Researcher: The surface in question is a face of strands, bordered by loops, on a DUF4440 domain-containing protein from Sphingopyxis. A 64-residue minibinder covers it.
The target sequence is: MQVIEAIAACDEALRTAMLAGDAEALEQLLADDMIFVDQQGVRRSRDDDIAAHRSGLLDLSSLDFRGDRLVRPYGDLASVVVTTDVAGSYGGTAFFGTFSYLRLWKQQGDRWQIILAQCTACPSSEL
The starting binder is: SEEFSDENFQLFVEFFYLLRKLLREIAEKDDDDEAVQEVIDLIIEVYLAYENGEDFSDLRKLLE

Modeller: Binder helices 1 and 2 lie across that face, which mixes hydrophobic and polar side chains. Every structure and binding effect here is computed, and none is measured. Each design is compared with the working design, the best so far.

Researcher: Take F16->R. In helix 1, F16 rests against target V37, L116 and Q118.

Modeller: That ranks worse, and the binder can't be placed with confidence. Arginine probably brings an unpaired charge into a largely hydrophobic spot.

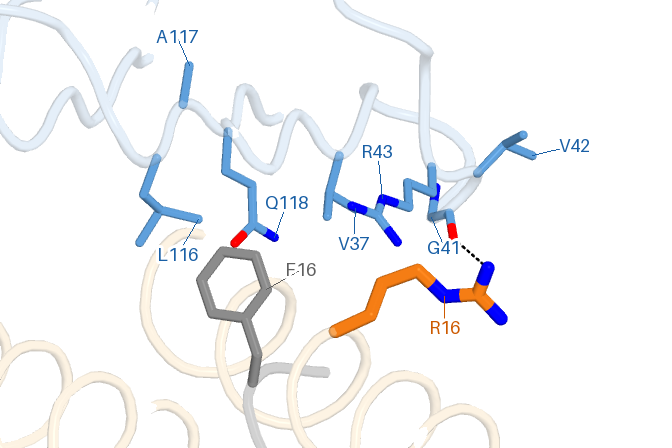
F16->R near target V37, L116 and Q118, with the old side chain gray, the new one orange and target residues blue. In every panel, a dashed line is a polar contact in that particular model; the discussion ignores those that don't recur across predictions.

Researcher: What about R24->M? Farther along helix 1, R24 touches target T120.

Modeller: The calculation disfavors it and gives no reliable pose. That contact alone doesn't explain why.

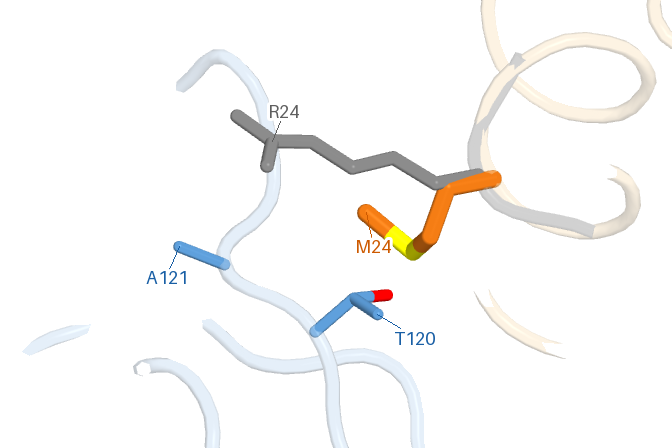
R24->M laid onto the earlier pose, beside target T120 and A121.

Researcher: In helix 2, Y47 lies against target I115. How does Y47->E fare?

Modeller: Far worse, with no dependable placement. Swapping a broad ring for a carboxylate likely costs packing and leaves a charge facing a nonpolar neighbor.

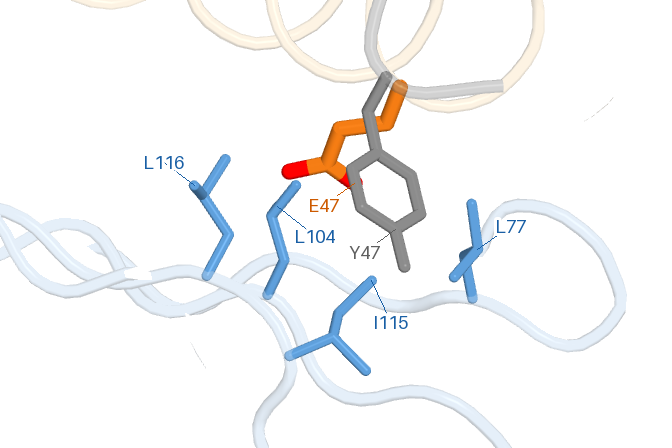
Y47->E laid onto the earlier pose, near target L104, I115 and L116.

Researcher: And R20->K? R20 packs against target V37, Q118 and T120, and hydrogen-bonds to Q118 and the backbone of D38, Q39 and C119.

Modeller: It scores below the working design, and its pose is uncertain. Lysine keeps the charge and much of the length, but probably can't reproduce arginine's spread of hydrogen bonds.

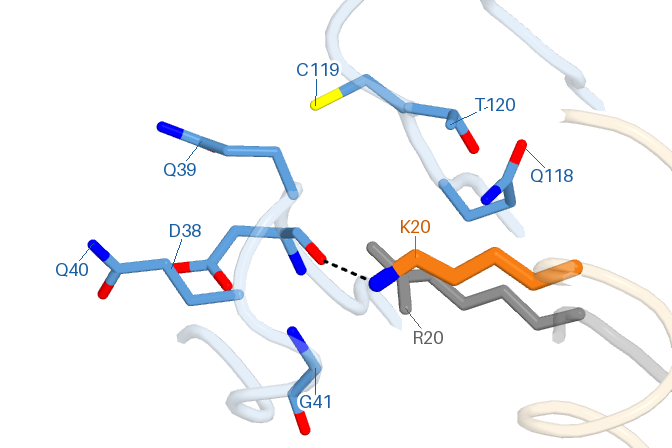
R20->K near target D38, Q39, Q118, C119 and T120.

Researcher: Helix 2's E51 forms a salt bridge with target K106. What does E51->S do?

Modeller: It is predicted to be harmful, leaving the binding mode unclear. Serine is short and neutral, so losing the charge pair is a plausible cause. The starting binder remains the working design.

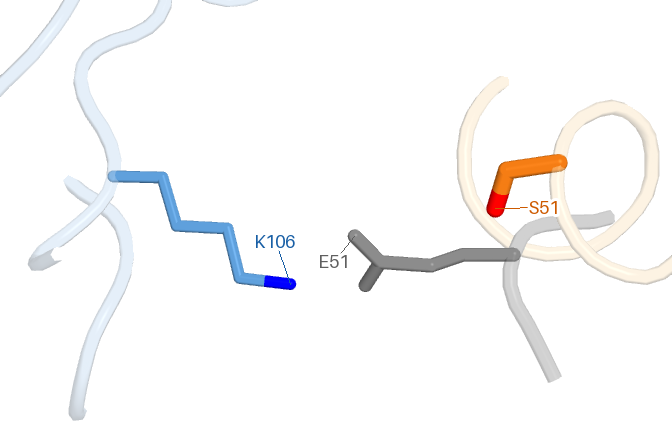
E51->S beside target K106.

Researcher: Now F16->I, again replacing the ring that meets target V37, L116 and Q118.

Modeller: This ranks better and becomes the working design. The pose shifts, and I16 touches just target Q118. Binder V13 gains target V37 and G41, while binder Y17 and R20 leave V37. R20 also trades its backbone hydrogen bond to target D38 for one to S100. A smaller side chain that stays hydrophobic, unlike arginine, may let the helix settle more comfortably.

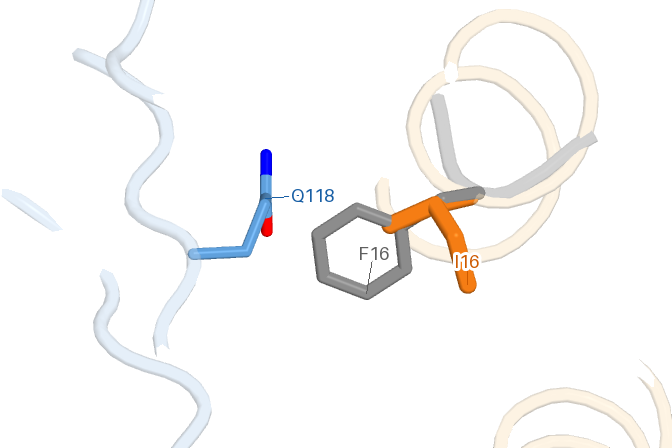
F16->I beside target Q118, with the old binder laid onto the new pose.

Researcher: Consider I40->L with Y47->E. In this pose, helix 2's I40 contacts target L70, R72 and V81, and Y47 contacts L104, I115 and L116.

Modeller: The pair scores far below the working design, without a trustworthy pose. Y47->E was strongly disfavored alone, so it may account for this. The leucine can't be judged separately.

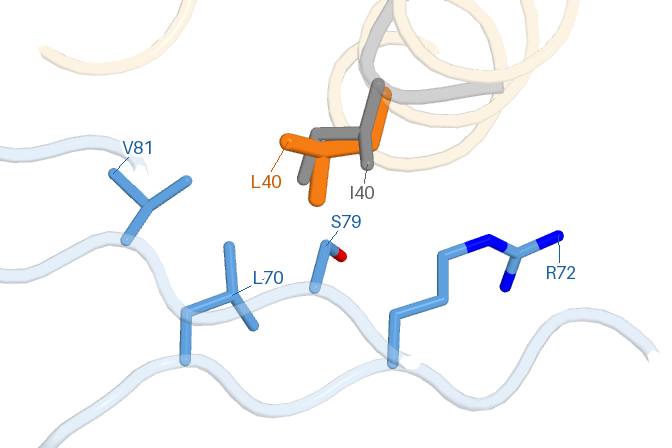
I40->L laid onto the earlier pose, near target L70, R72 and V81.

Researcher: Helix 2's I43 only grazes target L102. What happens with I43->D?

Modeller: The calculation strongly disfavors it and can't settle on a placement. Even a light contact may be a costly place for a charge when the neighbor is leucine. Aspartate is also a poor helix former.

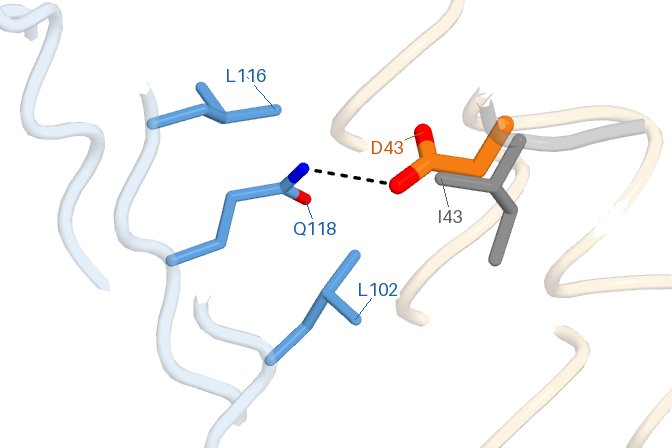
I43->D near target L102, L116 and Q118.

Researcher: Its neighbor I44 sits against target Y74 and L104. How about I44->M?

Modeller: It ranks far worse, and no convincing pose emerges. Methionine is hydrophobic too, so shape is the likelier issue: a long, flexible chain may not suit a spot held by a compact, branched one.

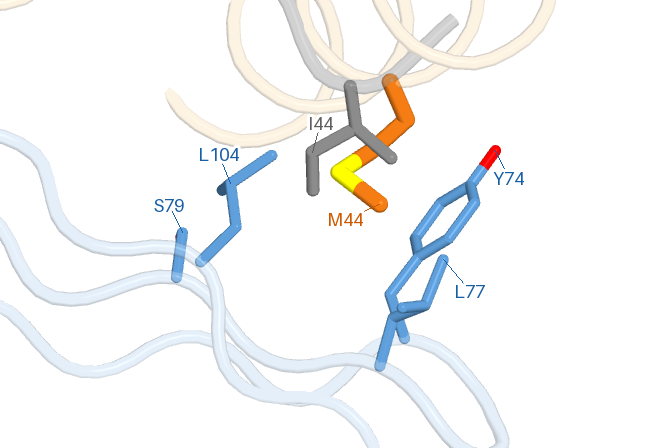
I44->M near target Y74, L77 and L104.

Researcher: What of D41->Q with Y47->L? Helix 2's D41 touches target R72 and Y74, making a salt bridge with R72. Y47 covers target L104, I115 and L116.

Modeller: Together they are predicted to be very harmful, and the arrangement is unresolved. One edit removes a charge pair and the other shrinks a hydrophobic contact. Either or both could be responsible.

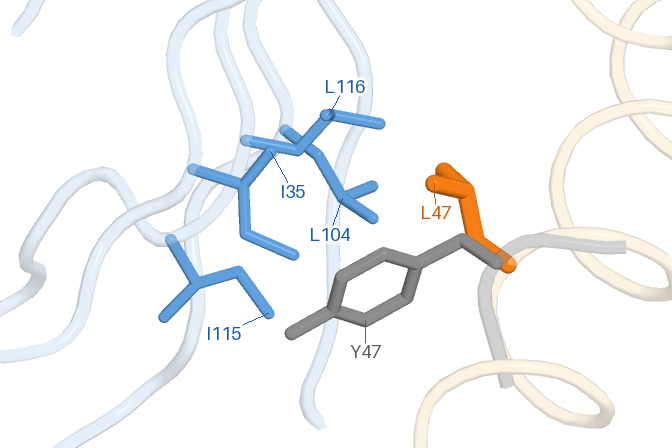
Y47->L laid onto the earlier pose, near target L104, I115 and L116.

Researcher: Then R20->G. R20 now packs against target S100, L102 and Q118, with hydrogen bonds to S100 and Q118.

Modeller: The calculation favors it, so it joins F16->I in the working design. The G20 backbone hydrogen-bonds to target T120. Binder I16 gains target V37 and L116, and Y17 gains Q40. Binder V13, I40 and D41 lose packing with target G41, L70 and Y74, respectively. Removing the side chain probably lets helix 1 approach the strands closely, which lysine, tested in the starting binder, would not allow.

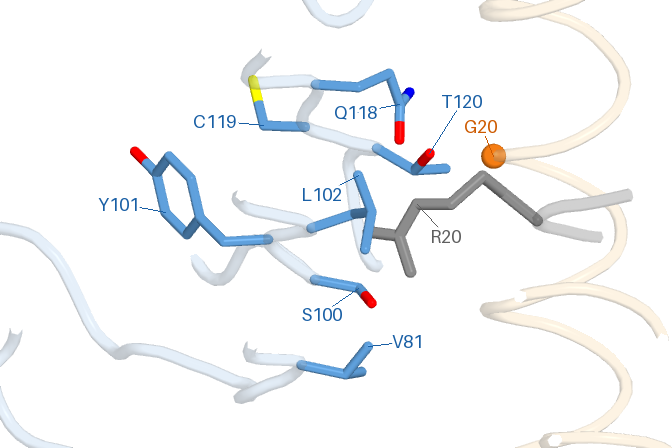
R20->G near target S100, L102, Q118 and T120.

Researcher: R24 currently touches target S100, T120 and C122. How does R24->V compare?

Modeller: It ranks about the same and isn't kept. V24 retains only T120, and binder I16 loses target L116. Arginine's reach seems dispensable here. Methionine was disfavored in the starting binder, but the different setting prevents a simple rule.

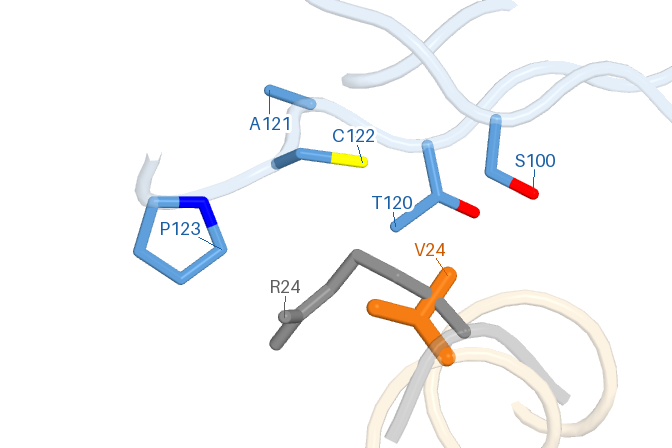
R24->V near target S100, T120 and C122.

Researcher: And I44->V, at the position facing target Y74 and L104?

Modeller: That is predicted to be harmless but no gain, so I44 stays. Valine keeps both partners. Binder I40 and D41 now touch target Y74, with D41 hydrogen-bonding to it. Set beside methionine, this suggests the site prefers a compact, beta-branched side chain.

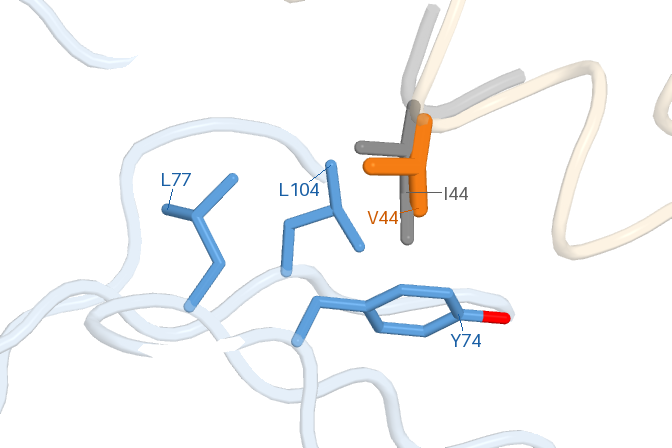
I44->V near target Y74, L77 and L104.

Researcher: Take Y17->E with V36->I. Helix 1's Y17 lies on the target loop at Q39, Q40 and G41, and helix 2's V36 brushes target L70.

Modeller: This design ranks far worse. The pose shifts, putting E17 against target Q118 and I36 against R72. Binder D31 and D33 form salt bridges with target R72, and binder R24 hydrogen-bonds to S100. However, binder F9 leaves target I35, I16 leaves V37, and G20 loses its bond to T120. The new polar contacts apparently don't repay the disruption along helix 1, though neither edit can be singled out.

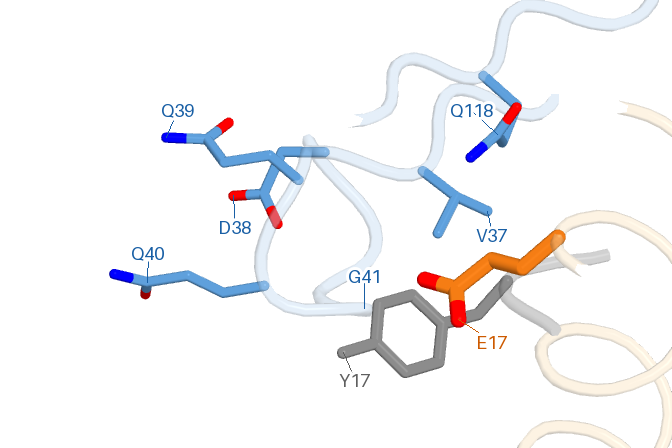
Y17->E near target Q39, Q40, G41 and Q118.

Researcher: How about F9->L with Q37->I? Helix 1's F9 contacts target I35 and R43, while helix 2's Q37 packs against target R72 and hydrogen-bonds to it.

Modeller: The pair scores above the working design, and both edits are carried forward. L9 keeps only R43, and I37 leans on R72 without the hydrogen bond. Binder V13 gains target R43, and binder E51 is no longer close to the like charge of target D33. Aliphatic side chains may suit the hydrocarbon stems of those arginines, but the credit can't be divided.

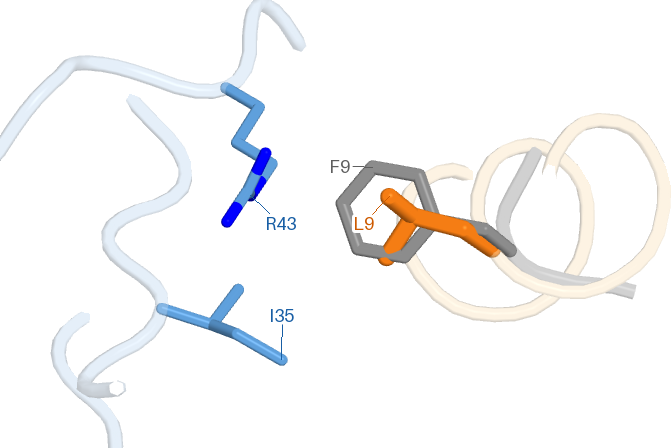
F9->L beside target I35 and R43.

Researcher: Helix 2's E45 hydrogen-bonds to target Y74. What does E45->D do?

Modeller: It scores about level, and E45 is retained. The shorter acid still bonds to Y74, which probably explains the tolerance. Binder R24 gains target P123, while binder E51 comes near target D33 again.

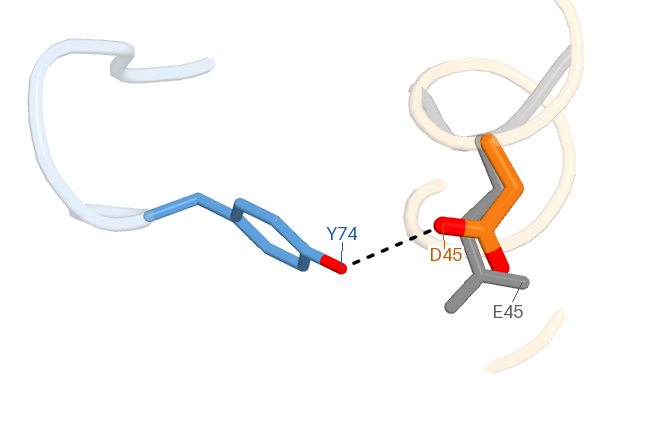
E45->D beside target Y74.

Researcher: And L23->E? In helix 1, L23 nestles against target V81 and L102.

Modeller: It is disfavored, so L23 stays. E23 only skims target V81 and S100. Binder I40 picks up target L102, and binder E51 again approaches target D33. A carboxylate is likely a poor substitute for leucine on this hydrophobic patch.

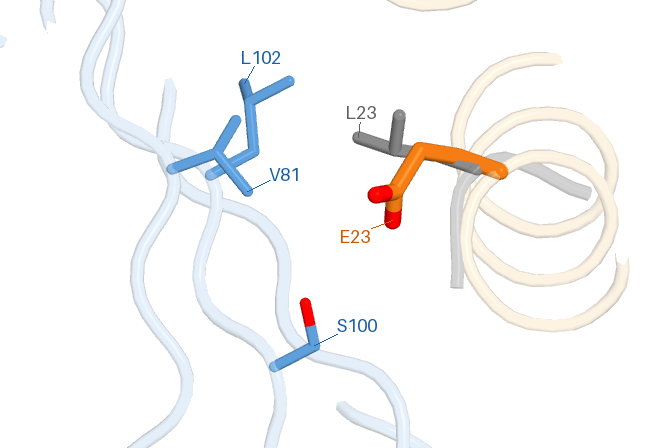
L23->E near target V81, S100 and L102.

Researcher: Which design comes out on top?

Modeller: The one carrying F9->L, F16->I, R20->G and Q37->I. It ranks far better than the start, and its predicted interface is confident.
Its sequence is: SEEFSDENLQLFVEFIYLLGKLLREIAEKDDDDEAVIEVIDLIIEVYLAYENGEDFSDLRKLLE

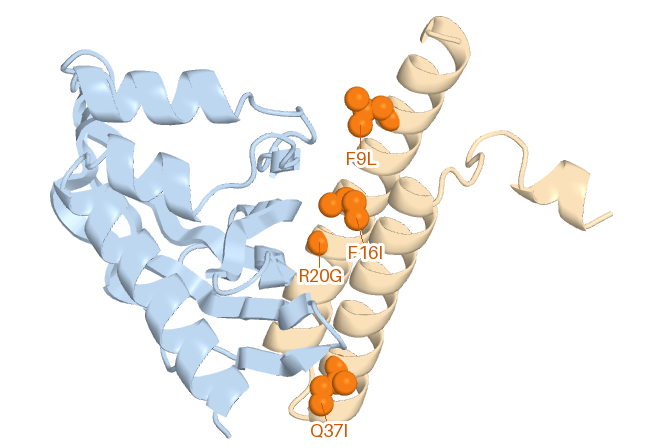
The whole final complex, with the target pale blue, the binder pale orange and side chains that differ from the start as orange spheres.

Researcher: So what does this target want from a binder?

Modeller: The predictions favor a close hydrophobic fit to the strands. On helix 1, that means I16 against target V37, L116 and Q118, glycine at 20 beside target T120, and L23 over target V81 and L102. Binder F12, V13 and Y17 extend the contact. On helix 2, they favor nonpolar I43 by target L102, isoleucine or valine at 44 against target Y74 and L104, and the Y47 ring over target L104, I115 and L116.

At the edges, binder L9 and I37 are favored as a pair against target R43 and R72. Binder D41 pairs with target R72, and either acid at 45 can bond to target Y74. Glutamate at 51 ranks above serine in the starting binder, though it can stray near target D33.

The edits to avoid, by these predictions, are arginine at binder position 16, acids at 23, 43 or 47, and methionine at 44.